# Reading an interface: a minibinder against a Comamonas DUF7673 protein

The starting design was a 64-residue minibinder with two helices laid against a DUF7673 family protein from Comamonas, possibly a single domain of it.

Target: MIENRSELSPTERSALIEEMRPMSSEERVQSQAALQRLFEQASGFSSQAKGVARFLLSLWDSDRFQFELNAFRGFDRAIVQDCLTVLYWDSEVKSGIQNHIAGGAQALEELAAHWGLTVAAQSEGCTA

Starting binder: MDEELRELERMAREVFDEIMRLLRKFDRGEGSEEDEERLDALIDRFVRLMRRIRWLRREIRRRS

Structure prediction before any mutation:
């Protein structure tokens, strides 16, 4: 009788694999589109743009960038929908949002600089 | 810990789906003041669920 349960039966492995795949390919495509829309919004000129930028930056690098939930009160509902979609997607995948934006982490650094959200300590040696 | 994570993920998807249904209702111009209050509460719950899920996933990775 095997009492050590460190290995899973084929049926148990199949159940775990199924459980660990919470997002369909359609949901992933929709989430990538939502992320693209948010990045375009964050790069724009609307009254919401800075708030959306802070949201995206907080997903990428939570140590440097904070996002306040009350900012959603100032967002159009379509933007709130996209934010929640991306938040859900970001939590489900192992690849950060920088891997799904044209220009990657550099684009996000430029976004932070555009809105003056860079950390002051980083400018000590040279102006960023 | 795995069972708590599964439960939170299920709850988060249910809350997410409800939020999306309400947002579509507002897109059709059919949202009430009660719907707005419900939407605000659901968004708060969703973000708290997602924070807990992200924390638990980090803990699972740290231990593996």
């Amino acid at each position: 009788m095997i009492e050590n349960r460190s290995e899973l039966s084929p049926t148990e492995r199949s159940a775990l694999i199924e459980e660990m795949r919470p997002m369909s390919s359609e949901e992933r495509v929709q989430s990538q589109a939502a992320l693209q829309r948010l990045f375009e919004q964050a790069s724009g000129f609307s009254s919401q743009a800075k708030g959306v930028a802070r949201f995206l930056l907080s997903l990428w690098d939570s140590d440097r960038f904070q996002f306040e939930l009350n900012a959603f009160r100032g967002f159009d509902r379509a933007i709130v929908q996209d934010c929640l979609t991306v938040l859900y997607w970001d939590s489900e995948v192992k690849s950060g949002i920088q891997n799904h934006i044209a220009g990657g982490a550099q684009a996000l650094e430029e976004l932070a600089a555009h809105w003056g959200l860079t950390v002051a300590a980083q400018s000590e040696g040279c102006t960023a | 810990m795995d069972e708590e994570l599964r439960e939170l993920e299920r709850m988060a998807r249910e809350v997410f789906d409800e939020i999306m249904r309400l947002l579509r209702k507002f897109d059709r111009g059919e949202g009430s003041e009660e719907d707005e209050e419900r939407l605000d509460a659901l968004i708060d719950r969703f973000v708290r669920l997602m924070r807990r899920i992200r924390w638990l996933r980090r803990e699972i990775r740290r231990r593996s």

The binder's Phe16, Ile19, Ile43, Phe46 and Met50 covered a largely hydrophobic target patch around Leu84, Leu87 and Tyr88. At the edges, binder Arg13, Glu36, Arg54 and Arg57 formed salt bridges with target Glu27, Arg77, Asp90 and Glu92, respectively.

All structures here were modeled, and every binding effect is a prediction, not a measurement. Each mutant was built on, and compared with, the running best.

## 1. Binder position 54

With lysine in place of Arg54, the binder's predicted hold on the target was essentially unchanged. Arginine had paired with target Asp90 and rested against Ser91. Lysine kept the salt bridge and hydrogen-bonded to the backbone of target Leu59, so either long cation seemed to serve. The starting design remained the running best.

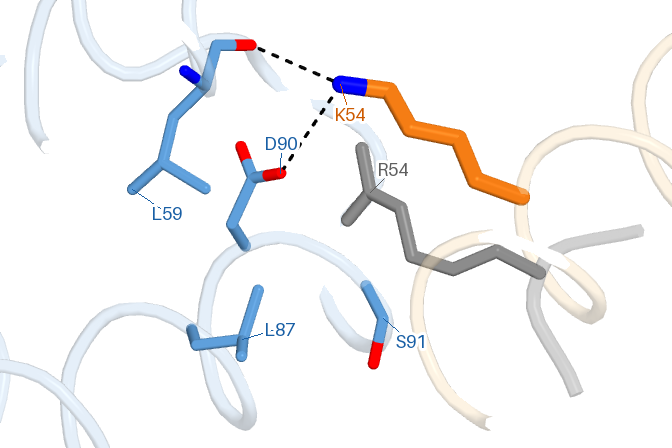
Lysine (orange) in place of Arg54 (gray), with target Leu59, Asp90 and Ser91 in blue. Throughout, dashed lines are the polar contacts of just the one model drawn; a bond that most other predictions lack is treated as absent in the text.

## 2. Binder positions 6 and 13

The next mutant had lysine in place of Arg6 and histidine in place of Arg13; relative to the running best, predicted binding stayed about level. Neither residue at position 6 engaged the target steadily. Histidine gave up arginine's salt bridge to target Glu27 but hydrogen-bonded to Tyr88, which may have compensated. Neither mutation was kept.

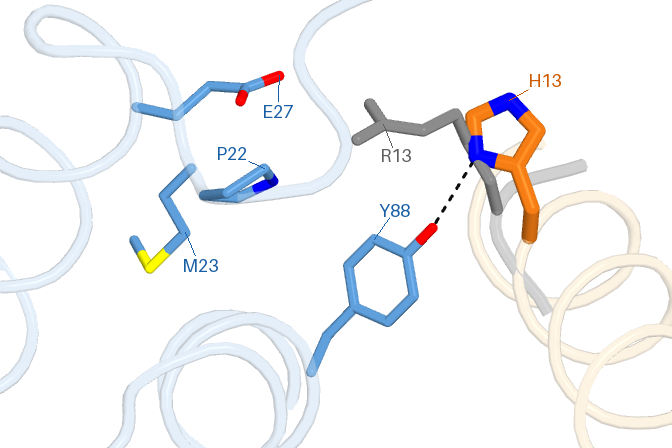
Histidine in place of Arg13, with target Glu27 and Tyr88.

## 3. Binder position 23

Phenylalanine in place of Leu23 helped predicted binding. Leucine had lain against target Arg77 and Gln81; the ring kept those neighbors and also reached Val80 and Leu84. It probably filled spare room and buried more hydrophobic surface. This mutant became the running best.

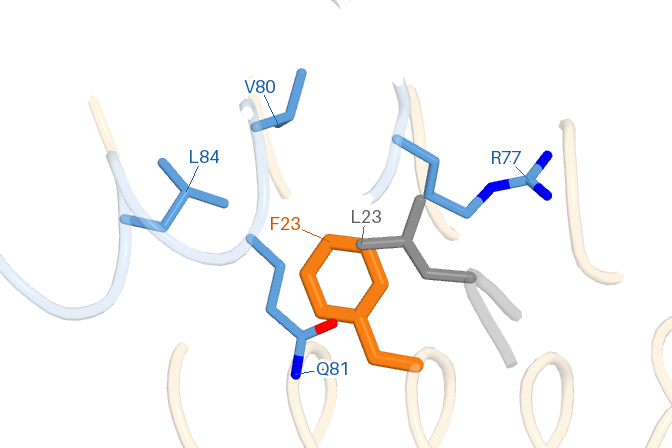
Phenylalanine in place of Leu23, with target Arg77, Val80, Gln81 and Leu84.

## 4. Binder position 43

Tryptophan in place of Ile43 left a much weaker predicted binder. Isoleucine had nestled against target Phe72 and Leu84, whereas the mutant could not be placed reliably on the target. The large indole may simply have been too bulky for this site. Isoleucine stayed.

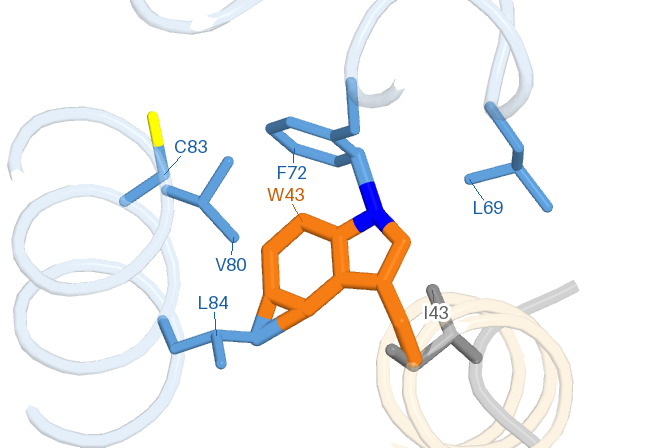
Tryptophan in place of Ile43, with target Phe72, Val80 and Leu84.

## 5. Binder position 13

With leucine in place of Arg13, the modeled hold loosened sharply. Arginine had lain along target Tyr88, but leucine made no lasting contact. Since histidine had been tolerated alongside Lys6, the position seemed to need a polar group able to engage Tyr88, though not necessarily a charge. Arginine was retained.

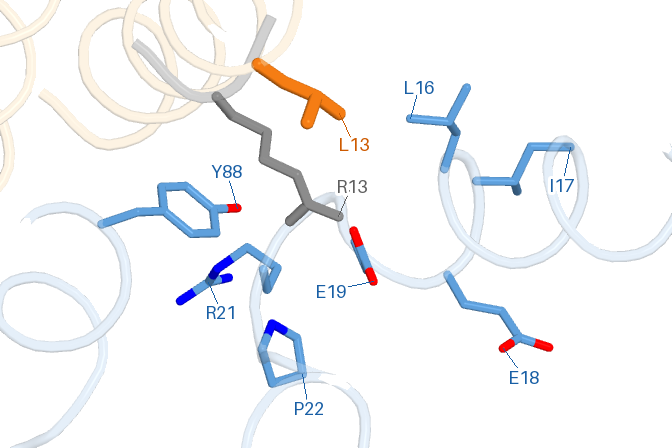
Leucine in place of Arg13, with target Arg21, Pro22 and Tyr88.

## 6. Binder positions 23 and 46

With tyrosine in place of Phe23 and histidine in place of Phe46, predicted binding deteriorated greatly. Both phenylalanines had touched target Leu84, and Phe46 also met Leu87 and Tyr88. The mutant had no dependable binding pose. Burying polar groups there may have been costly, but the blame could not be divided. Both mutations were discarded.

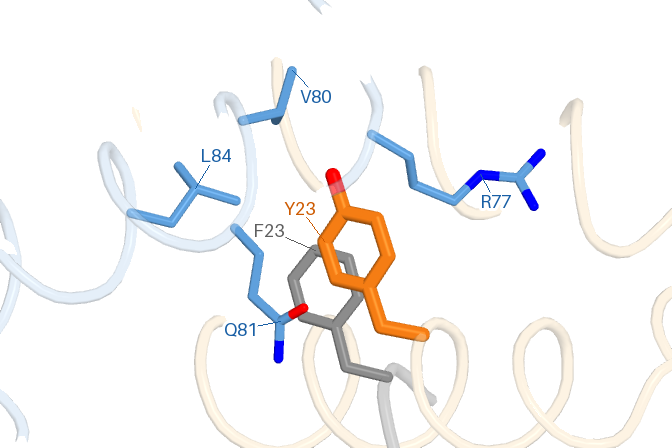
Tyrosine in place of Phe23, with target Arg77, Val80, Gln81 and Leu84.

## 7. Binder positions 20 and 43

Leucine in place of Met20, together with phenylalanine in place of Ile43, badly hurt predicted binding. Met20 had rested on target Gln81, and Ile43 on Phe72 and Leu84; the new arrangement was too uncertain to interpret. Crowding at position 43 would fit the tryptophan result, although Leu20 could have contributed. Neither was kept.

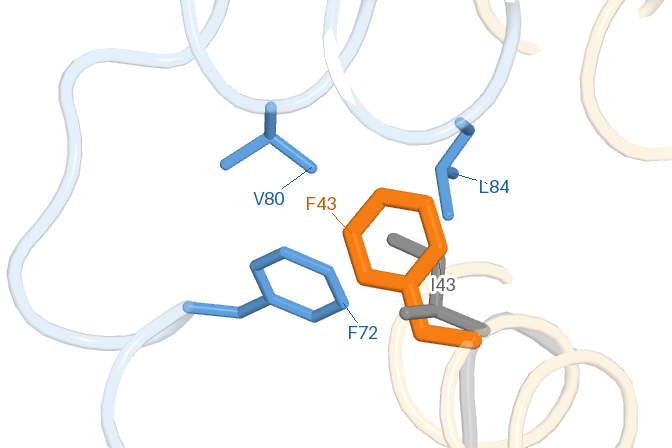
Phenylalanine in place of Ile43, with target Phe72, Val80 and Leu84.

## 8. Binder position 54

Threonine in place of Arg54 made a weaker predicted binder. The salt bridge to target Asp90 disappeared, and no stable contact replaced it. Unlike lysine, threonine is short and uncharged, and it presumably lacked the reach or charge for this edge of the site. Arginine stayed.

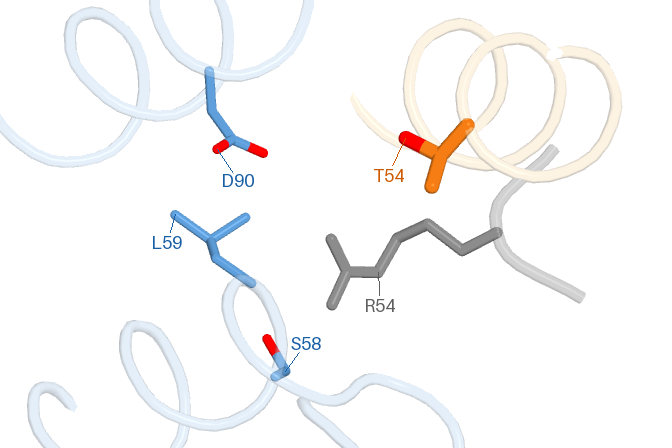
Threonine in place of Arg54, with target Leu59 and Asp90.

## 9. Binder positions 16 and 46

With threonine in place of Phe16 and tyrosine in place of Phe46, the computed hold loosened drastically. The two rings had shared target Tyr88, with Phe16 also against Thr85 and Phe46 against Leu84 and Leu87. No trustworthy pose emerged. Either losing a ring or burying a hydroxyl could have been responsible, and both mutations were dropped.

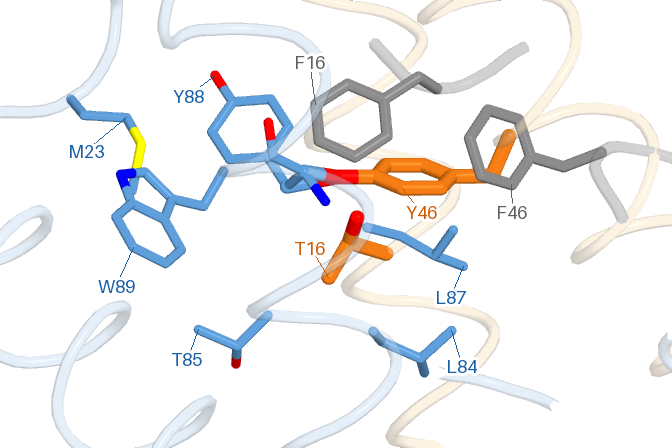
Threonine in place of Phe16 and tyrosine in place of Phe46, with target Leu84, Thr85, Leu87 and Tyr88.

## 10. Binder positions 17 and 43

This mutant carried tyrosine in place of Asp17 and methionine in place of Ile43; against the running best, predicted binding fell steeply. Aspartate had made no regular contact, and tyrosine only grazed target Glu27 and Tyr88. Methionine kept target Leu84 but traded Phe72 for Val80. These modest shifts did not explain so large a loss. Neither mutation went forward.

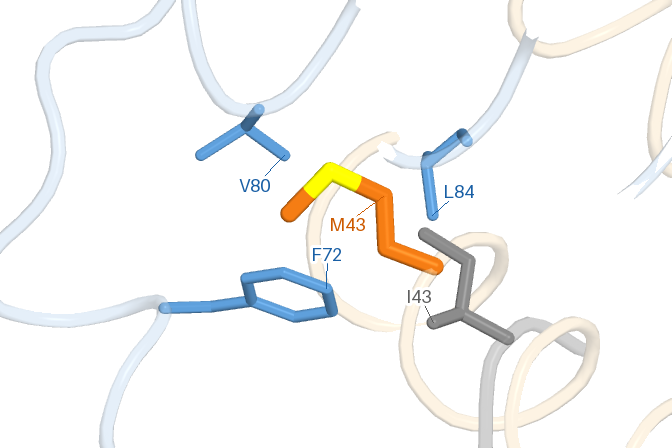
Methionine in place of Ile43, with target Phe72, Val80 and Leu84.

## 11. Binder position 39

Methionine in place of Leu39 was roughly neutral for predicted binding. Leucine had only brushed target Arg77, and methionine had no persistent partner. Elsewhere, binder Arg54 gained contact with target Leu59, while binder Glu36 lost its salt bridge to Arg77. Position 39 appeared peripheral, and leucine stayed.

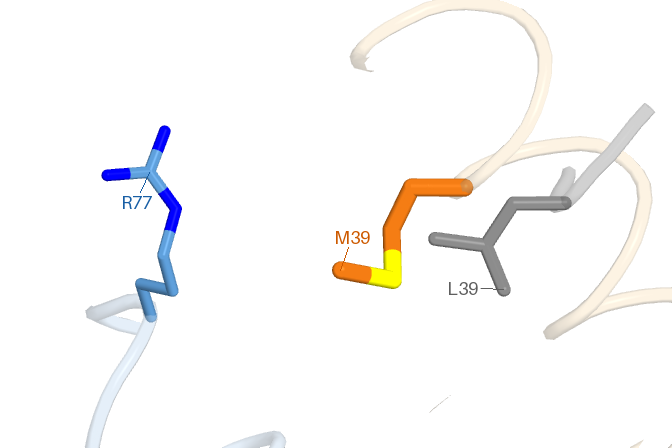
Methionine in place of Leu39, with target Arg77.

## 12. Binder position 12

Arginine in place of Ala12 made a stronger predicted binder. Alanine had not engaged the target. Arginine lay against target Tyr88, hydrogen-bonded to Ser91 and formed a salt bridge with Glu92, its long chain suiting the ring and its charged tip the polar rim. These gains apparently outweighed the loss of binder Arg54's bridge to Asp90. This mutant became the running best.

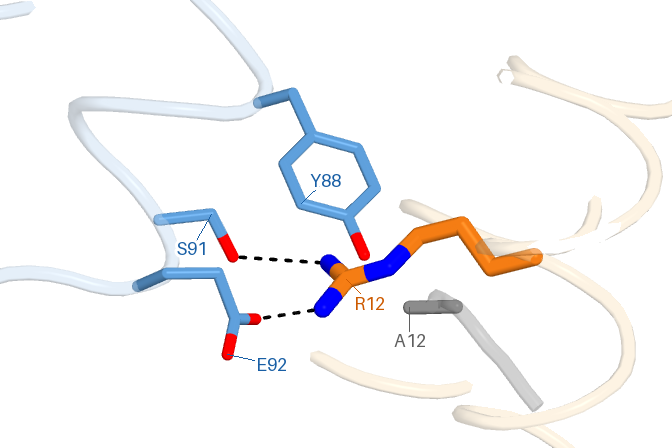
Arginine in place of Ala12, with target Tyr88, Ser91 and Glu92.

## 13. Binder position 12

With isoleucine in place of Arg12, the predicted hold became far looser. The bonds to target Ser91 and Glu92 vanished, leaving only a glancing contact with Tyr88. As alanine had also done less well, length and a charged, hydrogen-bonding tip seemed to matter more than hydrophobicity. Arginine was kept.

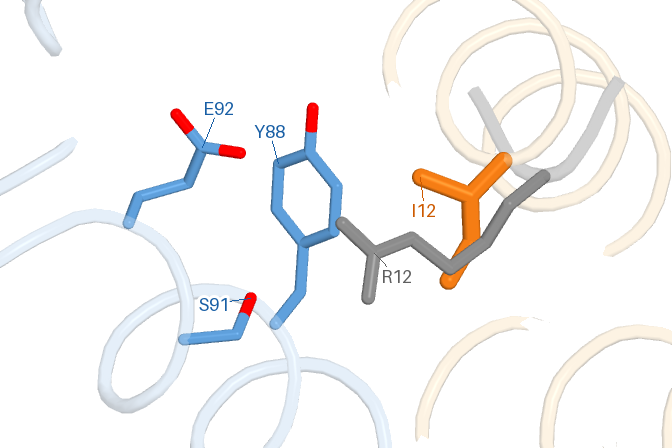
Isoleucine in place of Arg12, with target Tyr88, Ser91 and Glu92.

## 14. Binder position 40

With threonine in place of Asp40, computed binding remained close to that of the running best. Neither side chain held a consistent contact with the target, which probably explained the indifference. Binder Arg51 newly touched target Leu69, without evident benefit. The mutation was not adopted.

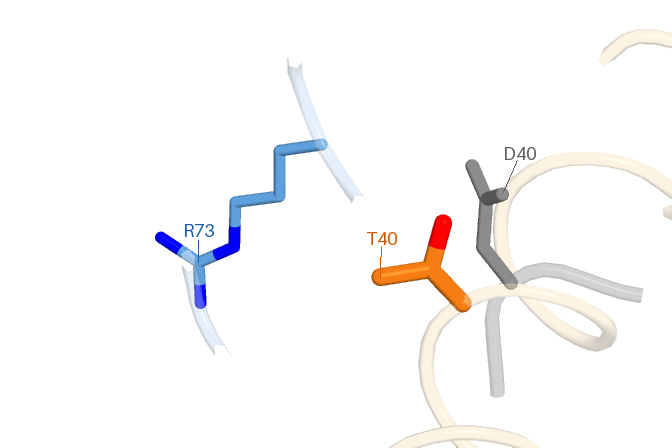
Threonine in place of Asp40, with target Arg73.

## 15. Binder position 16

Asparagine in place of Phe16 severely hurt predicted binding. The ring had covered target Leu84, Thr85 and Tyr88, and without it the binder found no convincing pose. A small polar amide was probably unable to cover that surface. Made alone, this mutation showed the importance of Phe16 more directly than the earlier pair had. Phenylalanine stayed.

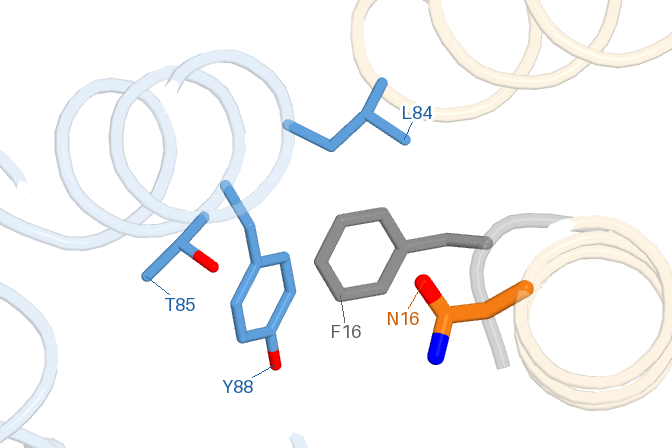
Asparagine in place of Phe16, with target Leu84, Thr85 and Tyr88.

## 16. Binder position 26

Leucine in place of Phe26 left a weaker predicted binder. Both side chains rested against target Arg77, so the contacts alone did not explain the difference. An aromatic face can attract arginine's positive charge, a cation–π interaction that leucine cannot offer, and this may have mattered. Phenylalanine was retained.

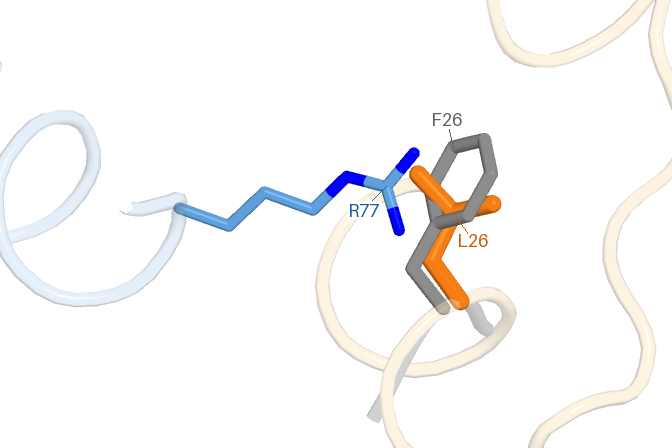
Leucine in place of Phe26, with target Arg77 and the old binder superimposed on the new pose.

## 17. Binder positions 43 and 47

With threonine in place of Ile43 and leucine in place of Val47, the predicted hold tightened. In the running best, Ile43 touched target Leu84, and threonine preserved that contact. Valine had met target Leu69; the longer leucine reached Phe72 as well. The smaller residue may have made room for the larger, but neither was tested alone, so the credit belonged to the pair. Both were carried forward.

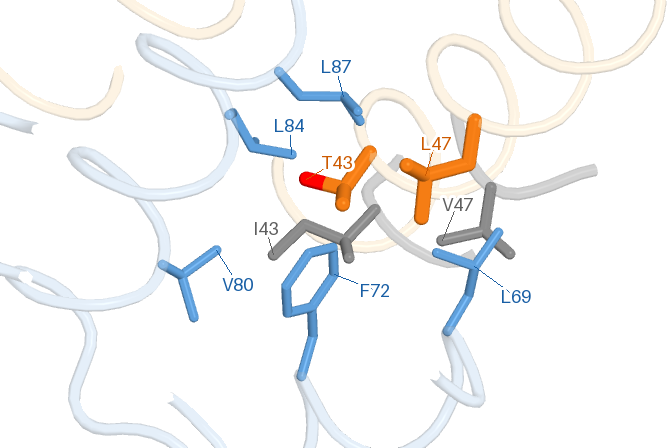
Threonine in place of Ile43 and leucine in place of Val47, with target Leu69, Phe72 and Leu84.

## The final design

The best design overall differed from the start at Arg12, Phe23, Thr43 and Leu47. It was predicted to bind far better than the starting design, and its interface was modeled with confidence.

Final binder: MDEELRELERMRREVFDEIMRLFRKFDRGEGSEEDEERLDALTDRFLRLMRRIRWLRREIRRRS

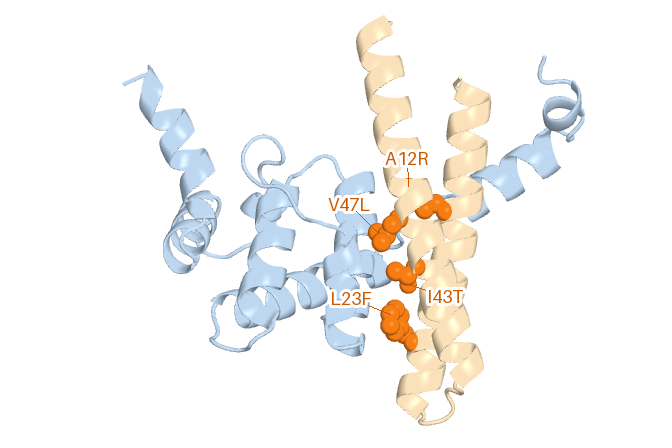
The final complex, with the target in pale blue, the binder in pale orange and side chains that differ from the start as orange spheres.

## What the predictions favored against this target

At the center, the predictions favored phenylalanine at binder positions 16, 23 and 46, covering the target surface from Val80 to Tyr88, though the evidence for Phe46 came only from paired mutations. Phenylalanine was also preferred at position 26, against target Arg77. A compact residue at position 43 worked with leucine at 47, which reached target Leu69 and Phe72.

At the rim, they favored polar side chains with reach: arginine at binder position 12 for target Tyr88, Ser91 and Glu92, and arginine or possibly histidine at 13 beside Tyr88. Arginine or lysine suited position 54, although its bridge to Asp90 was absent once Arg12 arrived.

The things to avoid were large rings at position 43, polar replacements for the central phenylalanines, aliphatic residues at 12 and 13, and a short, neutral residue at 54. The substitutions tried at positions 6, 39 and 40, which had little contact with the target, made little predicted difference.